# Reading a minibinder interface, mutant by mutant

The target is an S-adenosyl-L-methionine-binding protein from Fundidesulfovibrio.

Target sequence: MPFVRVPVIGVLRTPHFTLEAIPRQAHLAPQAVGRAELYPEFAPGLKGIAPGDRVVLTFRFHKARRTELTTTTRSTGRVCGVFASRSPRRPSRLGESVVEVTAVEPSALVFRGVDMLDGTPLLDIKPWIGPDRDRG

Starting minibinder: PPWPYVYFVDEAAMTPEERALFDIALRIVEAEGGGAPNDADLSDDDREVLRRASPEYREFVRDAARAYLEEQQ

This is the structural model for those sequences.
């Protein structure tokens, strides 16, 4: 099957309009607020999400133009495979960010931890099951 | 459906028939930028490729071609 499609459930609205405006670490812009605006058909999927929750946003790096299966990491200066990196130039262009929900609206989430462009297509929202809070 | 899709196009996985259909779709989508969707300069071979595909599948491949071209910009 050479063609696969995934529904876009919404659009991310952020204060970052260029790649240069995005902080390298989201905590460096703690006042930045994002909105995950869902198409109405998906709005019932927000039931159960509350302010203070942490969620994983899955989105598309829609501005990445090509795939590079290797990249140079800034932390080490070494070449690694794209799957050993968070490079947007990956085959599916999928991005993931853990964000903190600050408000829930009928068809939107408001969040902090913004590290993506305004207009980014949103594909999914999941609760963050990070390190077990009992273990960390 | 009232929501858009993200498309993933794997050119290496295409059969010759799928490649032919996709190439026709690319030409049709590019012609839309000229102001009208069209059945313009299609060869007899192109028309046969289209005839073999269902209308639903042709639309799906056209949408994939449109998304593909938008990512090339």
């Amino acid at each position: 099957m050479p063609f696969v499609r995934v529904p876009v459930i919404g659009v991310l609205r952020t204060p970052h309009f260029t790649l240069e405006a995005i902080p390298r670490q989201a905590h460096l812009a703690p006042q930045a607020v994002g909105r995950a605006e869902l198409y109405p058909e998906f709005a019932p999927g927000l039931k159960g999400i509350a302010p203070g929750d942490r969620v994983v946003l899955t989105f598309r790096f829609h501005k990445a133009r090509r795939t590079e299966l290797t990249t140079t990491t800034r932390s080490t200066g070494r070449v690694c495979g794209v799957f050993a990196s968070r490079s947007p130039r990956r085959p599916s262009r999928l991005g993931e960010s853990v964000v903190e929900v600050t408000a829930v609206e009928p068809s939107a989430l408001v969040f902090r931890g913004v590290d993506m462009l305004d207009g980014t297509p949103l594909l999914d929202i999941k609760p963050w099951i990070g390190p077990d809070r009992d273990r960390g | 459906p009232p929501w858009p899709y993200v498309y993933f196009v794997d050119e290496a996985a295409m059969t010759p028939e799928e490649r032919a259909l996709f190439d026709i779709a690319l030409r049709i989508v590019e012609a839309e930028g000229g102001g009208a969707p069209n059945d313009a300069d299609l060869s007899d071979d192109d028309r046969e490729v289209l005839r073999r595909a269902s209308p639903e599948y042709r639309e799906f491949v056209r949408d994939a071609a449109r998304a593909y071209l938008e990512e090339q910009q």

All structures and effects here are computational predictions, not experimental measurements.

## Mutant 1: Phe8→Leu/Glu18→Leu/Phe22→Leu

If Phe8→Leu/Glu18→Leu/Phe22→Leu is introduced into the starting binder, our first reference, predicted binding weakens sharply. In the reference, binder Phe8 sits on a strand, hydrogen-bonds to the backbone of target Val4 and packs against target Val4, Val6, Arg60 and Ser92. From the binder's first helix, Glu18 touches target Pro2 and Phe22 meets target Phe3. The mutant has no reliable pose; losing two aromatic rings may contribute.

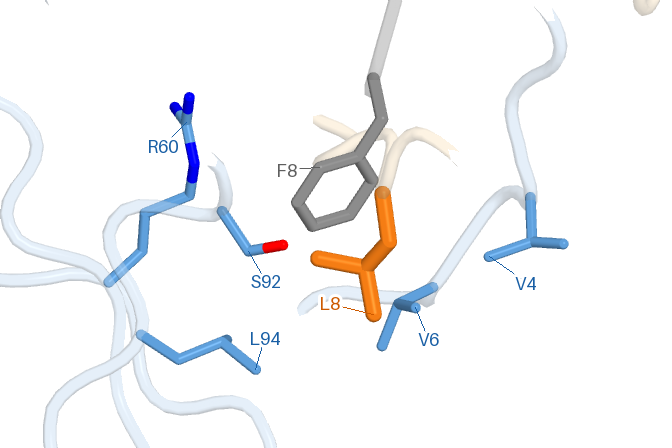
Phe8→Leu beside target Val4, Val6, Arg60 and Ser92, with the old side chain gray, the new one orange and target residues blue. The close-ups each come from a single predicted structure, whose polar contacts are dashed; the discussion ignores those that don't recur across predictions.

## Mutant 2: Val9→Met/Glu18→Leu

Incorporating Val9→Met/Glu18→Leu is predicted to reduce affinity greatly. The binder's Val9 rests against target Phe3, and its branched side chain suits a strand. Methionine is longer and more flexible, but with no dependable pose, its effect cannot be separated from that of Leu18.

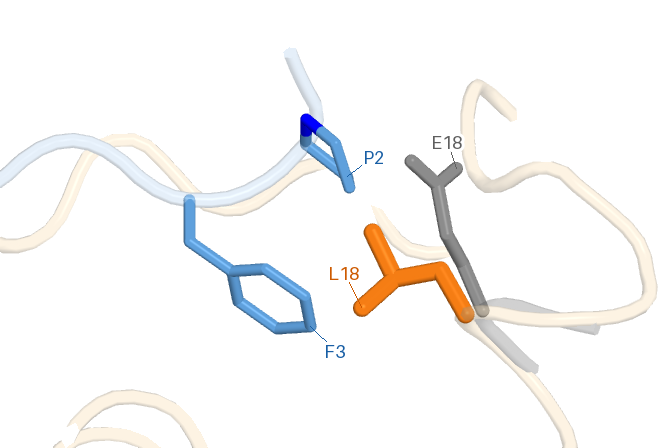
Glu18→Leu overlaid on the reference pose, near target Pro2 and Phe3.

## Mutant 3: Met14→His/Gln73→Asn

Met14→His/Gln73→Asn is worth a look, because it severely impairs modelled binding. Binder Met14 reaches from a loop to target Pro2 and Phe3, while the backbone of the terminal Gln73 hydrogen-bonds to target Arg65. The mutant cannot be placed with confidence. Asparagine offers the same backbone, so polar histidine in a greasy spot is the likelier culprit.

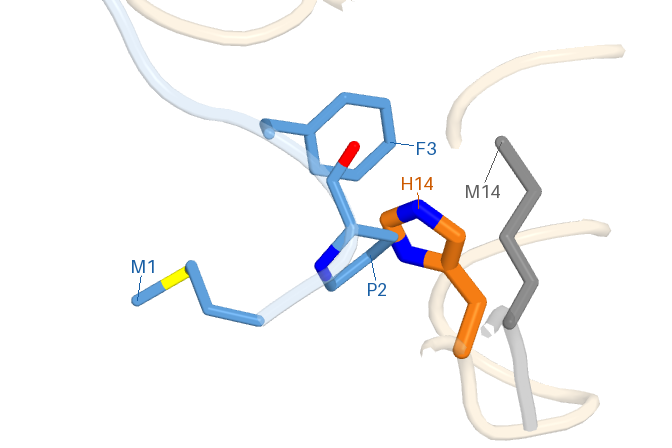
Met14→His overlaid on the reference pose, near target Met1, Pro2 and Phe3.

## Mutant 4: Phe22→Gln/Ala64→Ser

The predicted binding call for Phe22→Gln/Ala64→Ser is a large loss. Both binder residues pack against target Phe3, from the first and third helices respectively. Making both polar plausibly spoils the ring's hydrophobic surroundings, though no trustworthy pose emerges to confirm it.

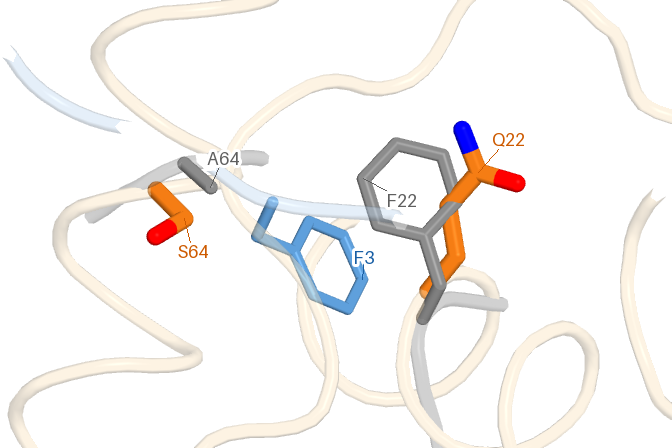
Phe22→Gln/Ala64→Ser overlaid on the reference pose, around target Phe3.

## Mutant 5: Tyr5→Phe/Asp10→Asn

Predicted binding after Tyr5→Phe/Asp10→Asn: improved. On the binder's strand, Phe5 covers target Arg5, Val6 and Pro7 just as tyrosine did, so the hydroxyl seems dispensable. In the following loop, Asn10 keeps the backbone hydrogen bond to target Pro2 but no longer packs against it. Binder Phe8 also picks up target Leu94. These small shifts don't reveal which substitution helps. This mutant becomes the reference.

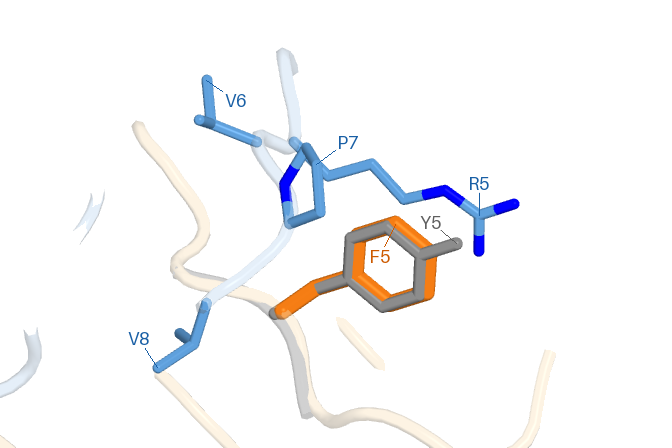
Tyr5→Phe alongside target Arg5, Val6, Pro7 and Val8.

## Mutant 6: Pro4→Thr/Phe22→Asn/Gln72→Trp

If Pro4→Thr/Phe22→Asn/Gln72→Trp is introduced, binding is expected to weaken sharply. Binder Pro4, just before the strand, packs against target Val8 and Tyr39 and shares a backbone hydrogen bond with that valine. Binder Gln72 only grazes target Arg65. No convincing pose is found, perhaps because proline's rigidity is gone, or because a polar residue again replaces the binder's Phe22.

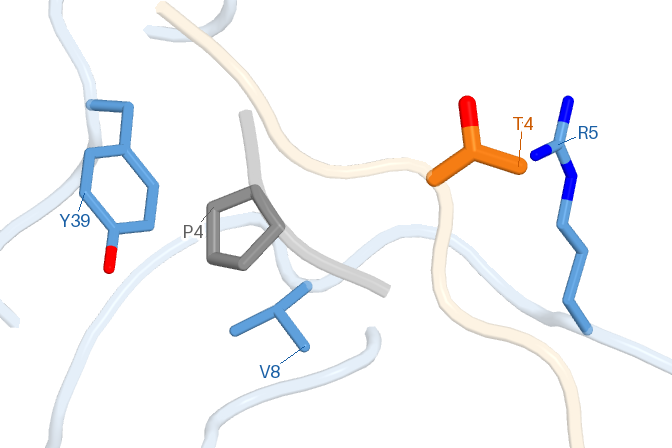
Pro4→Thr overlaid on the reference pose, near target Arg5, Val8 and Tyr39.

## Mutant 7: Ala64→Ser/Glu71→Asp

Incorporating Ala64→Ser/Glu71→Asp is predicted to boost affinity. Binder Ser64 still touches target Phe3, which points to Gln22 as the main problem in mutant 4. Near the end of the binder's third helix, Glu71 formed a salt bridge with target Arg60; the shorter Asp71 pairs with target Arg93 instead and adds a backbone hydrogen bond to target Arg66.

The binder's strand gives up contacts in exchange: Val6 with target Leu123, and Tyr7 and Phe8 with target Arg60. The new anchoring may outweigh them, although neither substitution is tested alone. Both carry forward into the new reference.

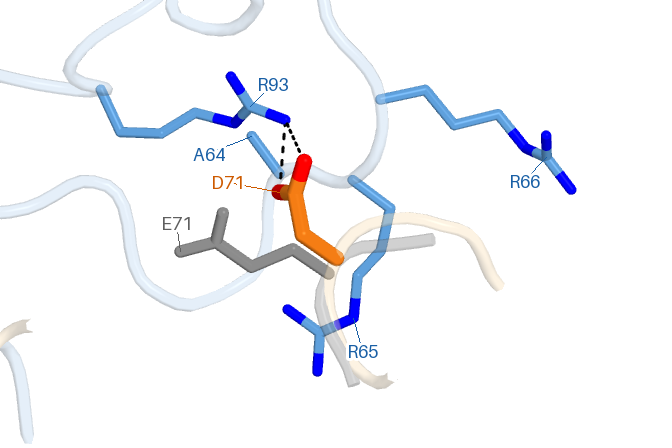
Glu71→Asp near target Arg65, Arg66 and Arg93, with the old binder overlaid on the new pose.

## Mutant 8: Pro4→Leu/Phe5→Tyr/Tyr7→Phe

Pro4→Leu/Phe5→Tyr/Tyr7→Phe deserves a look, as it greatly impairs predicted binding. The binder's swapped aromatics keep their partners, including target Arg5. Binder Leu4 retains the backbone bond but stops packing against target Val8 and Tyr39, and neighboring Trp3 loses target Pro7. Proline's compact ring may be what seats this loop, though restoring Tyr5 could also cost something.

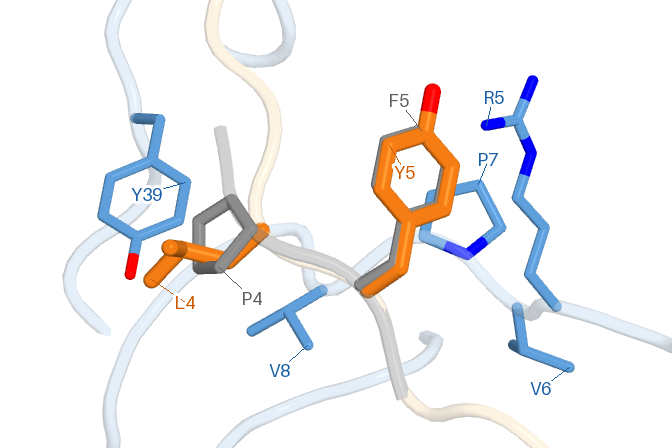
Phe5→Tyr and Pro4→Leu beside target Arg5, Pro7, Val8 and Tyr39.

## Mutant 9: Phe22→His/Phe60→Tyr

The computed call for Phe22→His/Phe60→Tyr is a heavy loss. Binder Phe60, on the third helix, lies against target Phe3, Val4 and Arg5, and shares the first of these with binder Phe22. Both replacements are aromatic, yet the pose becomes uncertain. A ring alone seems insufficient here, possibly because the added polar atoms are costly to bury.

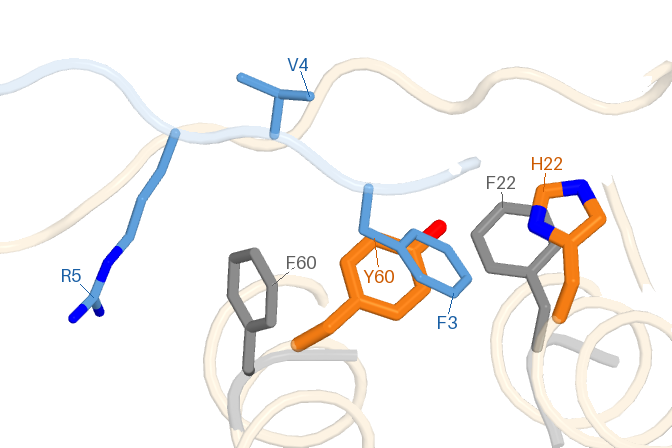
Phe60→Tyr/Phe22→His overlaid on the reference pose, near target Phe3, Val4 and Arg5.

## Mutant 10: Ala13→Ser/Asp71→Tyr

Modelled binding after Ala13→Ser/Asp71→Tyr: reduced. Binder Ala13 packed against target Pro2 from a loop, whereas serine merely brushes it. Uncharged Tyr71 loses the salt bridge to target Arg93 and the backbone bond to target Arg66, and only skims the area. The strand contacts surrendered in mutant 7 return, but binder Trp3 and Pro4 lose target Pro7 and Val8, respectively. This fits a preference for an acid among the target's arginines.

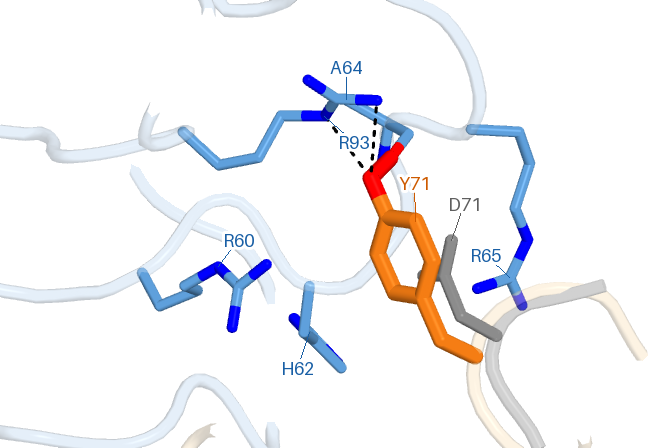
Asp71→Tyr near target Arg60, His62, Arg65 and Arg93, with the old binder overlaid on the new pose.

## Mutant 11: Trp3→Tyr/Ala25→Ser/Ala40→Leu

If Trp3→Tyr/Ala25→Ser/Ala40→Leu is introduced, predicted binding improves. In the binder's opening loop, Trp3 packed against target Pro7, Glu41 and Phe42. Tyr3 trades the glutamate for target Tyr39, so the smaller ring may nestle better in this aromatic patch. Binder positions 25 and 40 make no lasting target contact before or after, but could act through the fold. All three substitutions join the reference.

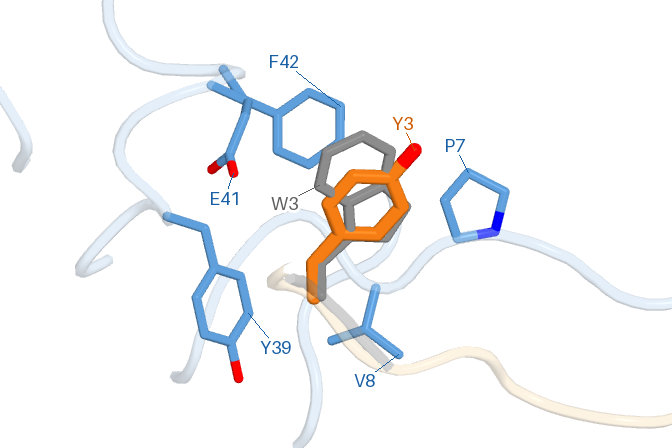
Trp3→Tyr among target Pro7, Tyr39, Glu41 and Phe42.

## Mutant 12: Phe5→Val/Glu18→Asp

Incorporating Phe5→Val/Glu18→Asp is expected to cut affinity steeply. Binder Asp18 still touches target Pro2, but Val5 reaches only target Val6, leaving behind target Arg5 and Pro7. Valine is probably too small to span that surface. Binder Tyr3 replaces binder Pro2 against target Glu41, and at the far end, the backbones of binder Glu70 and Gln72 lose hydrogen bonds to target Arg65 and Arg66.

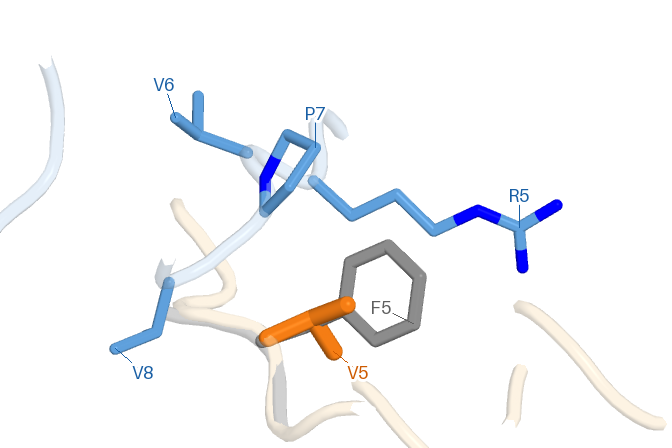
Phe5→Val alongside target Arg5, Val6, Pro7 and Val8.

## Mutant 13: Phe8→Asn/Gln73→Arg

Phe8→Asn/Gln73→Arg is worth examining, because it badly impairs computed binding. Binder Asn8 keeps the backbone bond to target Val4 but loses the packing against target Val4, Val6 and Ser92, suggesting that strand pairing alone is not enough. Binder Arg73, like the glutamine, hardly meets the target, yet it brings positive charge near target Arg65. The backbone bonds from binder Glu70 and Gln72 disappear again.

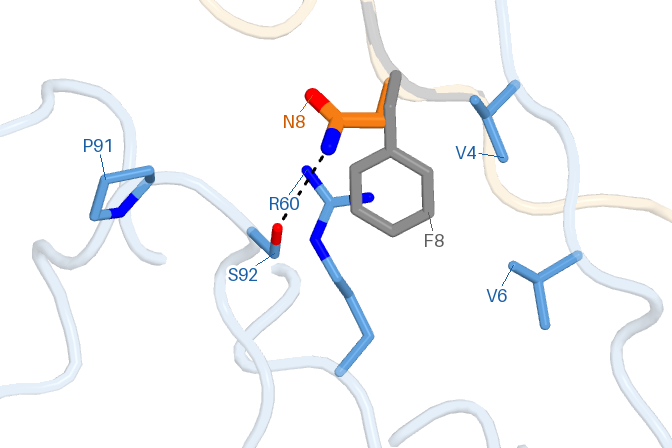
Phe8→Asn near target Val4, Val6, Arg60 and Ser92.

## Mutant 14: Pro2→Tyr/Phe8→Tyr/Phe22→Leu

The predicted call for Pro2→Tyr/Phe8→Tyr/Phe22→Leu is a loss. Binder Tyr2 abandons the proline's contact with target Glu41. Binder Tyr8 keeps its backbone pairing and gains a hydrogen bond to the backbone of target Ser92, but no longer packs against target Val4. Binder Leu22 still meets target Phe3. The new bond apparently cannot make up for the combined changes in packing.

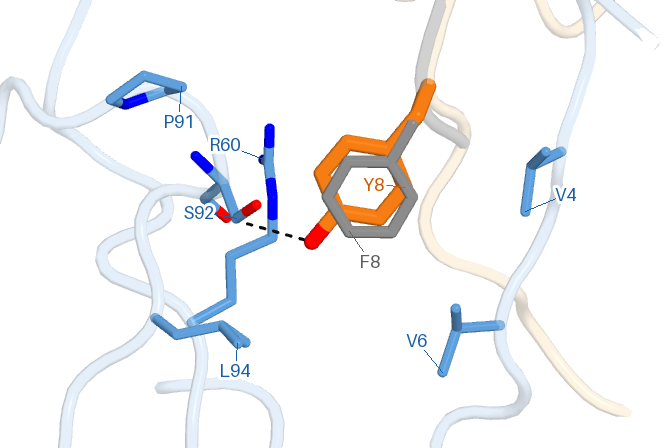
Phe8→Tyr near target Val4, Val6, Pro91 and Ser92.

## Mutant 15: Val6→Gly/Phe8→Ile

Predicted binding after Val6→Gly/Phe8→Ile: greatly reduced. The binder's Val6 pairs backbones with the target's own Val6 and leans on target Arg60. Glycine removes that side chain and tends to loosen strands, while isoleucine lacks phenylalanine's flat face. Either could explain why no reliable pose is found.

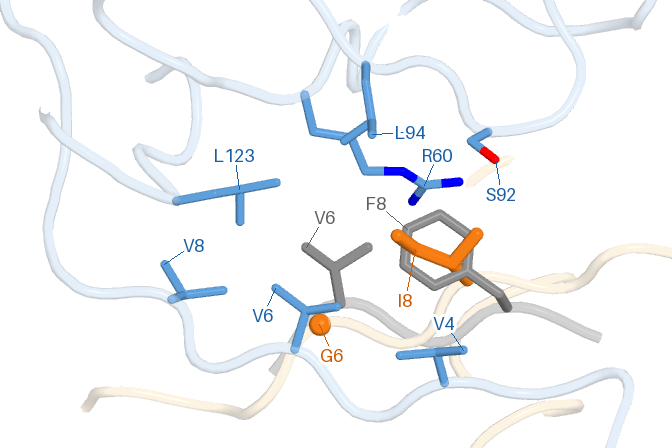
Phe8→Ile/Val6→Gly near target Val4, Val6, Arg60 and Ser92.

## Mutant 16: Val6→Leu/Asn10→Arg/Phe22→Thr

If Val6→Leu/Asn10→Arg/Phe22→Thr is introduced, modelled binding falls steeply. Leucine favors strands less than valine, arginine puts a long charged chain where the binder bonds to target Pro2, and threonine offers target Phe3 little cover. The pose is too uncertain to tell these possibilities apart.

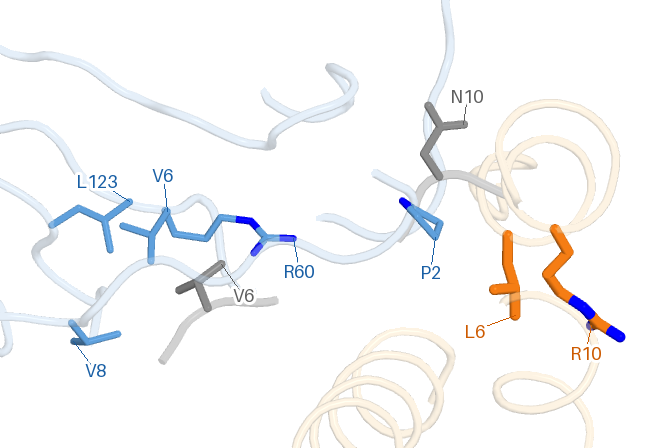
Val6→Leu/Asn10→Arg overlaid on the reference pose, near target Pro2, Val6 and Arg60.

## Mutant 17: Phe8→Trp/Phe22→Ile

Incorporating Phe8→Trp/Phe22→Ile is predicted to reduce affinity drastically, leaving no credible pose. Tryptophan may be too bulky for the site by target Val4, Val6 and Ser92, and isoleucine may fit poorly against target Phe3. Hydrophobicity alone does not seem to be enough.

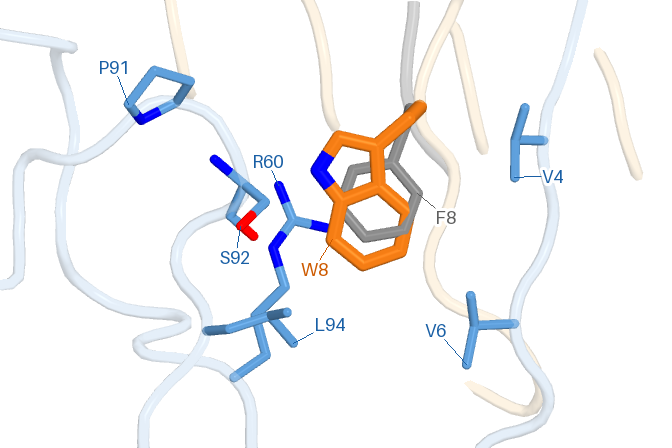
Phe8→Trp near target Val4, Val6, Ser92 and Leu94.

## What this target wants

The best design is mutant 11, which carries Trp3→Tyr/Tyr5→Phe/Asp10→Asn/Ala25→Ser/Ala40→Leu/Ala64→Ser/Glu71→Asp. Its interface is confidently modelled, and its predicted binding is far better than the starting binder's.

Final sequence: PPYPFVYFVNEAAMTPEERALFDISLRIVEAEGGGAPNDLDLSDDDREVLRRASPEYREFVRDSARAYLEDQQ

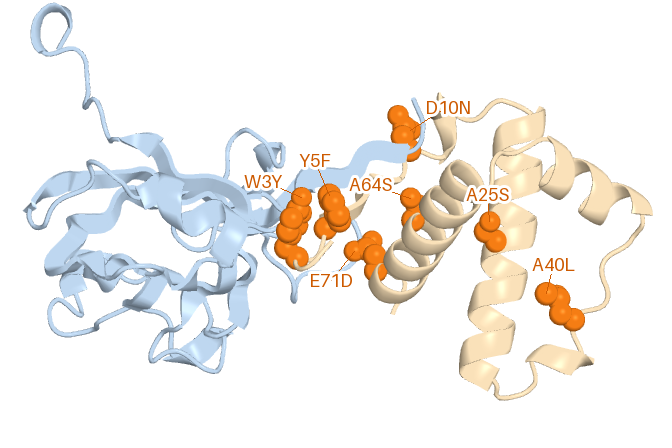
The final complex, with the target pale blue, the binder pale orange and side chains that differ from the start as orange spheres.

The predictions favor a binder that lays a strand along the target's N-terminal segment, with binder positions 4, 6, 8 and 10 bonding to the backbones of target Val8, Val6, Val4 and Pro2. On the binder, that stretch does best with proline at 4, valine at 6 and phenylalanine at 5 and 8, preceded by Tyr3 against target Pro7, Tyr39 and Phe42.

They also favor a largely hydrophobic cradle for target Phe3, built from binder Val9, Met14, Phe22, Tyr57, Phe60 and Val61, with room for a small serine at 64. At the binder's tail, they prefer a short acid at 71 facing target Arg93, flanked by backbone bonds to target Arg65 and Arg66.

Substitutions to avoid, on these predictions, include polar residues at binder positions 14, 22 and 60, a small side chain at 5 and loss of the charge at 71. Every mutant that replaces Pro4, Val6, Phe8 or Phe22 also fares worse. Because substitutions always come in groups, each single-position preference remains an inference.